Nanobody design against a Pontibacter DUF6884 domain-containing protein

Target, the DUF6884 domain-containing protein from Pontibacter: MAIVYLISCVSVKKASKAAAADLYISSWFKKARAYTEKRADAWFILSAQYGLVRPDALIEPYEKTLNAMRKKERLEWADNVMKSILSNTTVGDHVVFLAGARYREFLAGRLSQLGYTVEAPLANMGIGEQLSWLGENKK

Starting nanobody (VHH), numbered sequentially along the chain: QVQLVESGGGLVRTGGSLRLSCAASGSIGPNTVIKWYRQAPGLQREWIATIVDEKYPYYASSVEGRFTGSRENEETVYLYLNNLEPEDTAVYYCEVFVLPTRRTYWGQGTQVTVSS

Modelled complex:
Amino acid sequence: MAIVYLISCVSVKKASKAAAADLYISSWFKKARAYTEKRADAWFILSAQYGLVRPDALIEPYEKTLNAMRKKERLEWADNVMKSILSNTTVGDHVVFLAGARYREFLAGRLSQLGYTVEAPLANMGIGEQLSWLGENKK
Amino acid sequence: QVQLVESGGGLVRTGGSLRLSCAASGSIGPNTVIKWYRQAPGLQREWIATIVDEKYPYYASSVEGRFTGSRENEETVYLYLNNLEPEDTAVYYCEVFVLPTRRTYWGQGTQVTVSS
Repeated sequence: MAIVYLISCVSVKKASKAAAADLYISSWFKKARAYTEKRADAWFILSAQYGLVRPDALIEPYEKTLNAMRKKERLEWADNVMKSILSNTTVGDHVVFLAGARYREFLAGRLSQLGYTVEAPLANMGIGEQLSWLGENKK
Repeated sequence: QVQLVESGGGLVRTGGSLRLSCAASGSIGPNTVIKWYRQAPGLQREWIATIVDEKYPYYASSVEGRFTGSRENEETVYLYLNNLEPEDTAVYYCEVFVLPTRRTYWGQGTQVTVSS
């Protein structure tokens, strides 16, 4: 049983191709990555463009965000991401979302119904609260 | 405690069909998640399907539209393989995850061979 983190970030990206873990340059993402790398057995990026992305995968920068998608598009995105999660994880794994509501809304419930333990510790927090929570001594 | 036995594999020509079964030695109950995997010689195991009930079936893109999983009863599940191709040649495994106990059971596999 593994602990798997799923991170999404809609912030400014590098101008050119990079490993997914290095593509996002915001303070928020750097803190979320650091928090995750100390605690996760595996972690992935939730990309509006590429779906579920391994941290070491080389990807191009993109502007697409779920926040700008219609519901039908978000459902289609979620269906594809679910296939990737099932391919890369084991049922019963513990999934932690460091991701916004639009990225979680069609994944969290489906994962729970399939036997995953799911949590979203940043839910209902503003950006300042999230940054404070991501501090190393947060427990 | 629970043993799973896959069966229904065999030799079939391209375009053919098979029905795989996964039979439990006792009741596995309704609160289970069924997964199917396959493994060709020298390759890593590949996830191909996850089924709870008809409400949330998931299939890998390589088999979607050709393979269908179903639950027959509390002891037996099926995987229907249609329009088989040589690339589908592998040992097929079922995995049962029991939600209340969080226990996992595996079968020993059944060989599927698709000739051209």

Every structure and outcome described here is a computed prediction, and none comes from a laboratory measurement.

The first candidate, F97M in the nanobody's CDR3, scores far below the starting design, which serves as the reference. F97 rests against the target's loop residues V91, G92 and G115, whereas the methionine version cannot be placed reliably on the target. Glycines leave the backbone exposed, and a flat ring probably covers such a surface better than a flexible chain does.

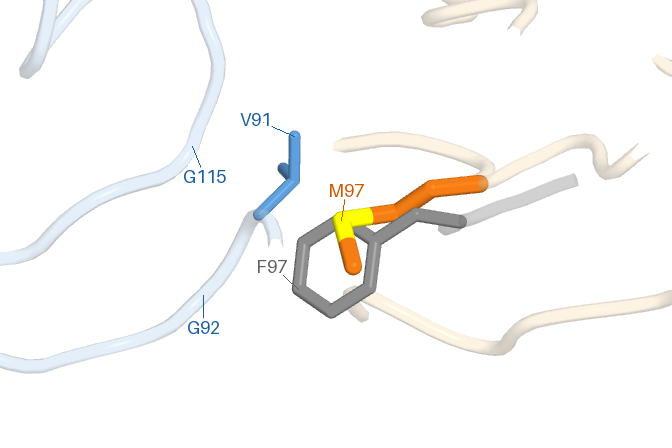
F97M near target V91, G92 and G115, with the old side chain in gray, the new one in orange and the target's residues in blue. Only one of the repeated predictions is pictured each time, with dashes for its possible hydrogen bonds; the discussion ignores those that don't recur across predictions.

F97D, at the same position, is predicted to diminish binding sharply. No dependable complex emerges. Aspartate is short and charged, so it likely gives up the ring's coverage of target V91, G92 and G115 while bringing a carboxylate to a patch with no positive partner.

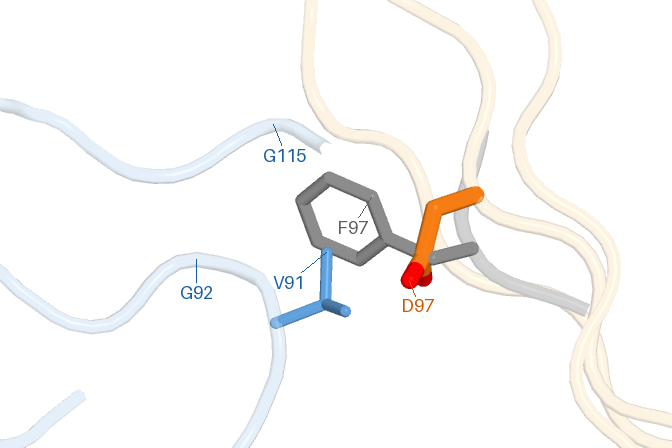
F97D with target V91, G92 and G115.

The candidate T50D/Y58F/F97R underperforms in silico by a wide margin. In the reference's CDR2, T50 grazes target L86 and L114, and Y58 lies against M82, L86 and L114. The candidate has no trustworthy placement. Putting charges at 50 and 97, both beside nonpolar target surface, is a plausible cause, but the three effects cannot be separated.

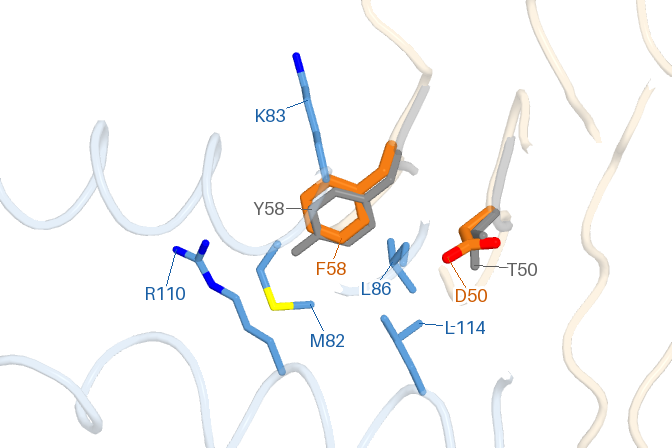
Y58F and T50D, laid onto the earlier design's pose, with target M82, K83, L86, R110 and L114.

V33I/T50L/R102N also scores far below the reference. V33, in CDR1, normally sits against target V91 and L114, while R102, in CDR3, touches target M1 and hydrogen bonds to the backbone of G92 and G115. The candidate's binding mode is unresolved. Larger side chains at 33 and 50 may crowd the interface, and asparagine may be too short to reach the backbone as arginine does.

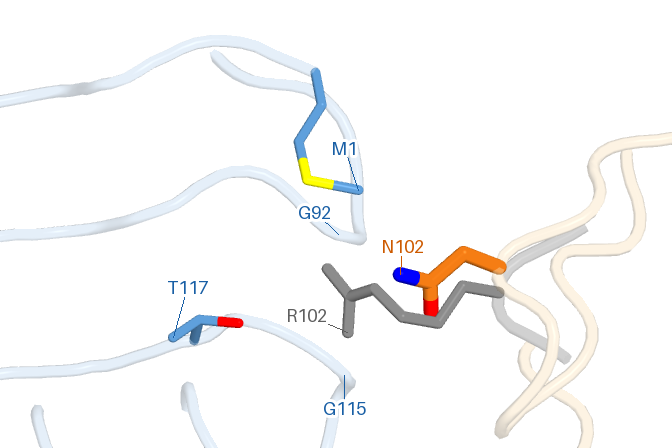
R102N, laid onto the earlier design's pose, with target M1, G92, G115 and T117.

With T50Y/Y59E/F97Y, predicted binding falls steeply. The model again settles on no clear arrangement. The mutations put a bulky ring at 50, replace a CDR2 tyrosine that only brushes target K83, and add a hydroxyl to the ring facing target V91, G92 and G115. Glutamate near a lysine might seem attractive, but nothing here shows that a salt bridge forms.

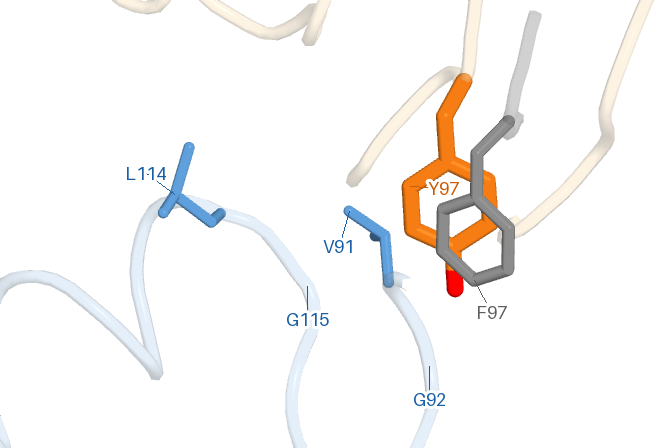
F97Y with target V91, G92, L114 and G115.

Y56F/Y58L/L99M lands far below the reference. In the reference, Y56 in CDR2 has no consistent target contact, and L99 in CDR3 only skims target Q113, L114 and G115. Y58 is the most engaged of the three, so losing its ring over target M82, L86 and L114 is the natural suspect, although the candidate gives no reliable structure to check.

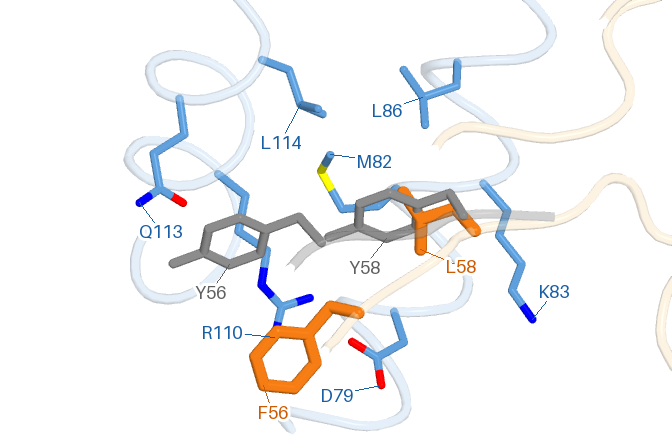
Y58L and Y56F with target residues including M82, L86, Q113 and L114.

T50N alone is predicted to diminish binding greatly. Threonine makes only light contact with target L86 and L114, yet with asparagine the complex is no longer well defined. A polar amide in place of a compact, methyl-bearing side chain may sit poorly beside these leucines.

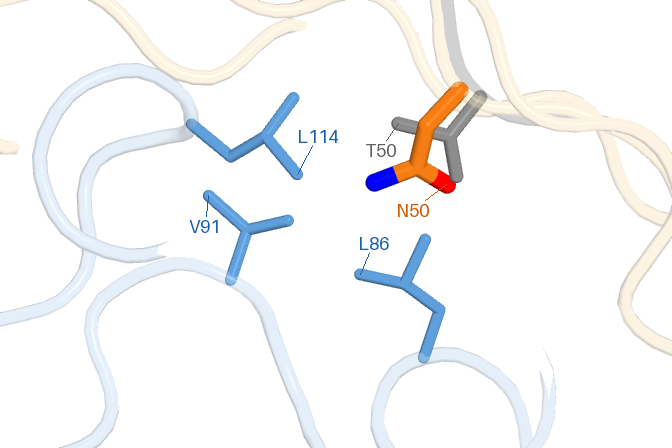
T50N with target L86, V91 and L114.

Y56D/E95D/R102Q underperforms the reference in silico, plainly but less severely than the preceding candidates. Position 56 makes no lasting contact before or after, and shortening E95 in CDR3 removes a faint touch on target T90. Q102 keeps neither the arginine's contact with target M1 nor its hydrogen bonds to G92 and G115. That is the most visible loss and may account for much of the decline.

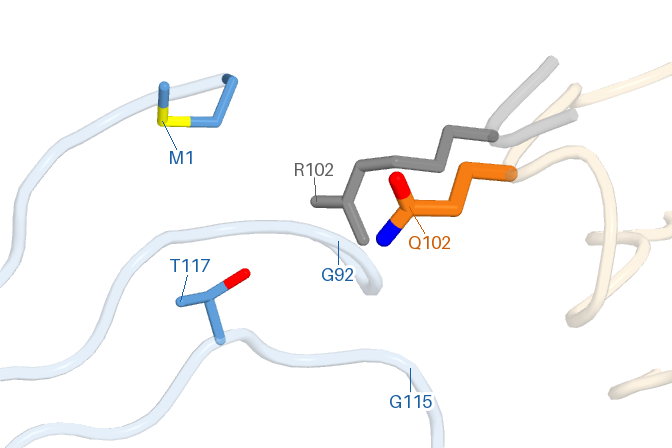
R102Q with target M1, G92, G115 and T117.

The single mutation Y59L scores far below the reference. Y59 has only a glancing contact with target K83, so the contacts do not explain why the leucine version lacks a credible pose. The tyrosine may instead support the nanobody's own structure next to Y58.

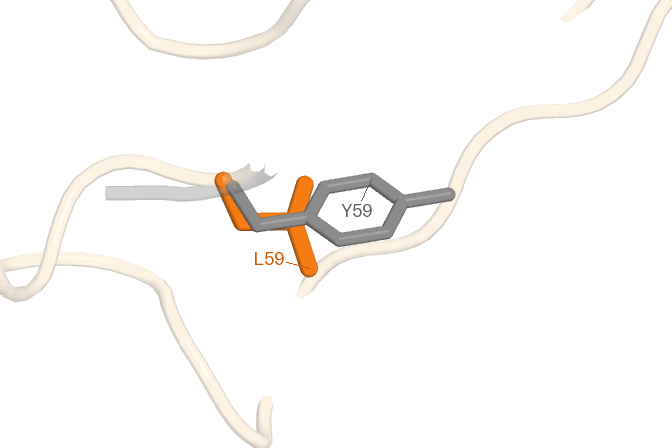
Y59L, with no target residue close enough to be drawn.

V52L, in CDR2, is predicted to boost binding. Valine packs against target L114, while the longer leucine meets the neighboring Q113 in the same helix. The extra reach probably lets it cover the nonpolar part of the glutamine side chain, and the nanobody's V33, T50 and Y58 still cover L114. V52L is carried forward in the new reference.

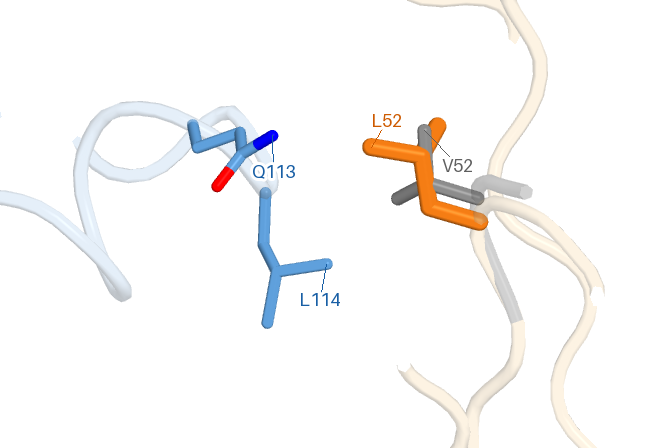
V52L with target Q113 and L114.

Made on that background, K35R/F97R/R102K underperforms heavily in silico. In the reference, K35 in CDR1 lies against target V91, F97 covers V91 and G92, and R102 bonds to the backbone of G92 and G115. The candidate has no reliable placement. The swaps at 35 and 102 preserve charge but alter reach and hydrogen-bond geometry, and F97R adds another positive charge near V91. Any of these could contribute.

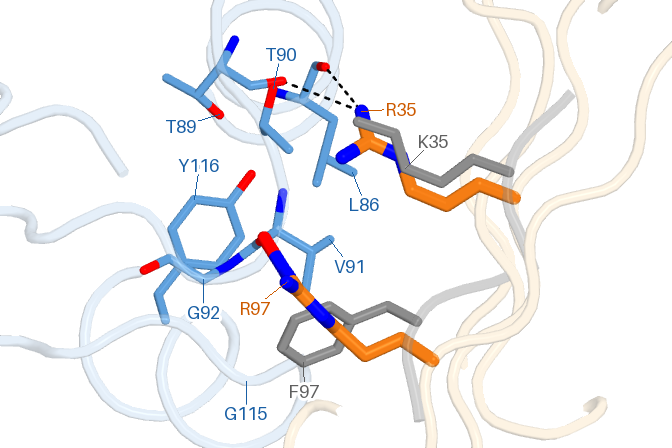
K35R and F97R with target residues including T89, V91, G92 and G115.

For K35R/Y58D/R102N, the score is again far below the reference. How this candidate would sit on the target is uncertain. Aspartate at 58 puts a charge where a ring lay against target M82, L86 and L114, while the other mutations alter the side chains facing V91, G92 and G115. Both the helical and the loop sides of the site are probably disturbed.

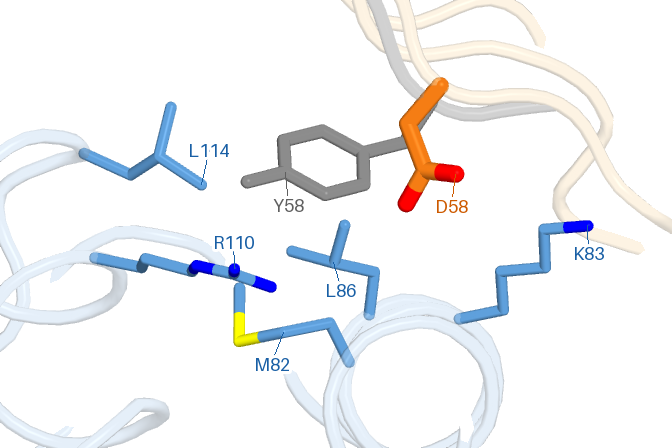
Y58D, laid onto the earlier design's pose, with target M82, K83, L86, R110 and L114.

Y58V/Y59I/F97Y is predicted to diminish binding severely. It yields no convincing complex. Valine is nonpolar but probably too small to span target M82, L86 and L114 as Y58 does. The candidate also replaces Y59, which already proved sensitive on its own, and adds a hydroxyl at 97, so the blame cannot be assigned.

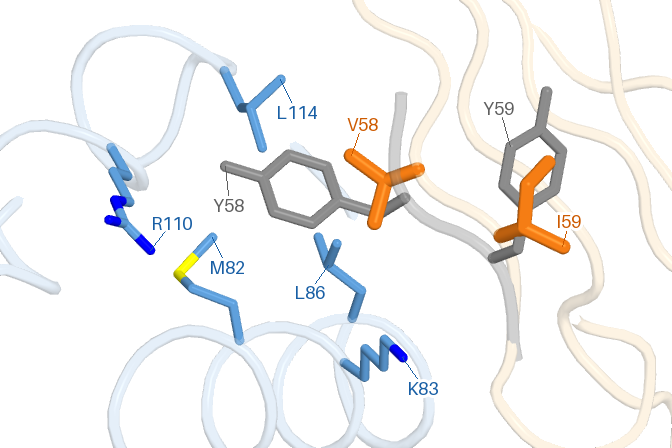
Y58V and Y59I, laid onto the earlier design's pose, with target M82, K83, L86, R110 and L114.

T50S scores far below the reference. In the current reference, T50 packs against both target L86 and L114, whereas serine keeps only L86. The nanobody's F97 and L99 gain contact with target G115, but this does not compensate. Together with T50N, the result suggests that threonine's methyl group fills a small nonpolar space by the leucines.

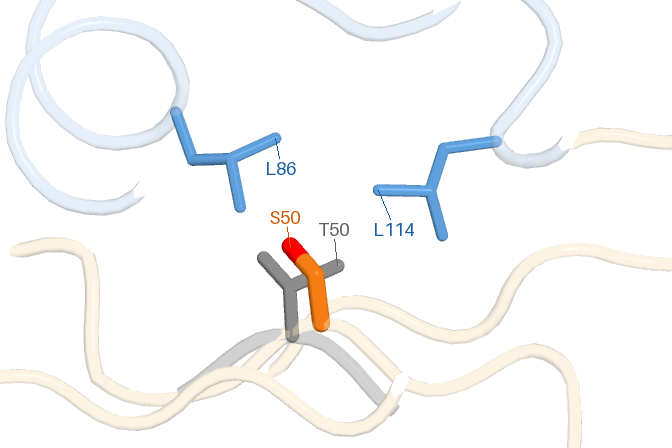
T50S with target L86 and L114.

The candidate V33T/Y56L/T104N outperforms the reference in silico. T33 keeps valine's packing against target V91 and L114 and adds a hydrogen bond to the L114 backbone, as its similar shape and added hydroxyl allow. L56 settles against target Q113 and L114, where tyrosine had no stable contact. In CDR3, N104 bonds to the backbone of target V91, which T104 did not engage.

Unmutated nanobody residues gain as well: K35 bonds to the backbone of target L86, F97 regains G115, and R102 bonds to T117. Pairing exposed backbone groups while extending the nonpolar contact likely explains the improvement, though no single mutation can be credited. All three join V52L in the reference.

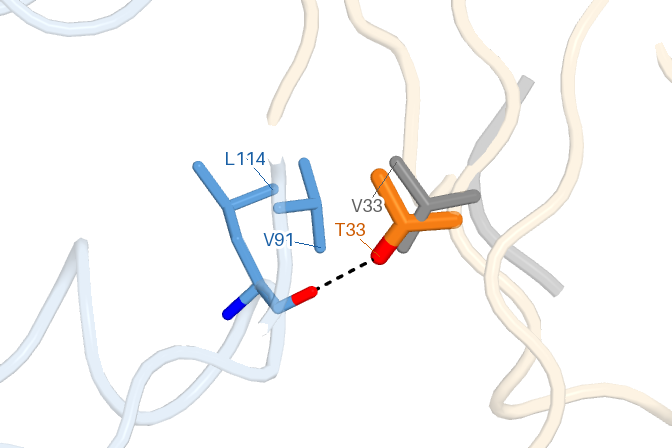
V33T with target V91 and L114.

Y58F/L99R/P100R is predicted to boost binding over this updated reference. F58 covers target M82, L86 and L114 just as tyrosine did, so the hydroxyl appears dispensable, and the earlier decline with T50D/Y58F/F97R more likely reflects the other two mutations. R99 bonds to the backbone of target Q113, where L99 had no persistent contact in the reference. Position 100, also in CDR3, stays clear of the target before and after, and the nanobody's K35 loses its bond to the L86 backbone. The new bond from R99 may help, but its effect is not isolated. All three mutations are carried forward.

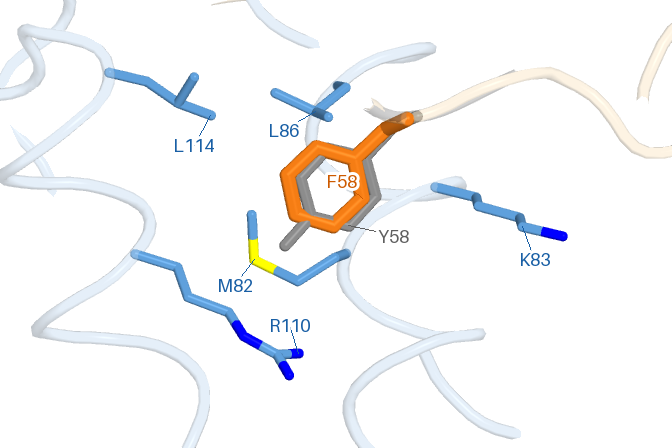
Y58F with target M82, K83, L86, R110 and L114.

P30D/P57Q/V98L underperforms in silico by a large margin. None of the original residues, in CDR1, CDR2 and CDR3 respectively, makes regular contact with the target, so the contacts do not explain why the candidate cannot be placed. Removing two prolines may loosen the loops, and a larger residue at 98 may shift its neighbors F97 and R99.

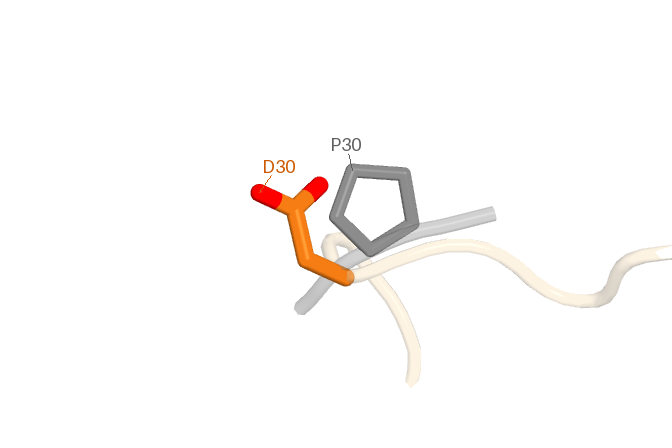
P30D, laid onto the earlier design's pose, with no target residue close enough to be drawn.

The best design overall carries V33T/V52L/Y56L/Y58F/L99R/P100R/T104N. It scores far above the starting nanobody, and its interface is predicted with confidence.

Final sequence: QVQLVESGGGLVRTGGSLRLSCAASGSIGPNTTIKWYRQAPGLQREWIATILDEKLPFYASSVEGRFTGSRENEETVYLYLNNLEPEDTAVYYCEVFVRRTRRNYWGQGTQVTVSS

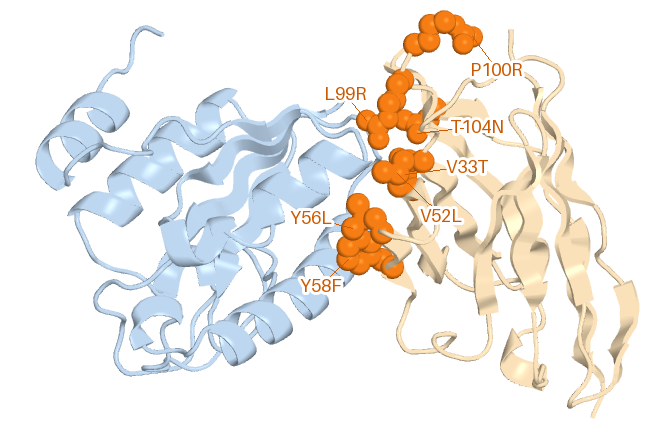
The whole final complex, with the target in pale blue, the nanobody in pale orange and the side chains that differ from the start as orange spheres.

The predictions favor a binder that covers the target's nonpolar patch of M82, L86, V91 and L114 with closely fitted side chains. On the nanobody, this means an aromatic ring at 58, phenylalanine at 97 over target V91, G92 and G115, and threonine at 50 against the two leucines. Leucines at 52 and 56 extend the coverage to target Q113. Framework W47 lies against target K83, L86 and S87, and framework E64 forms a salt bridge with K83, although neither nanobody residue is varied here.

Around that patch, the predictions favor hydrogen-bond donors that can reach the target's backbone. In the best design, T33 bonds to target L114, K35 to T89, R99 to Q113 and N104 to V91. R102 bonds to the backbone of G92 and G115 and also to T117.

The clearest changes to avoid are F97M, F97D, T50N, T50S and Y59L, each of which sharply lowers predicted binding on its own. Nonaromatic residues at 58, replacements for R102, K35R and the loss of the prolines at 30 and 57 also look unfavorable, though that evidence comes only from combined mutations. A residue with little target contact is not necessarily free to change.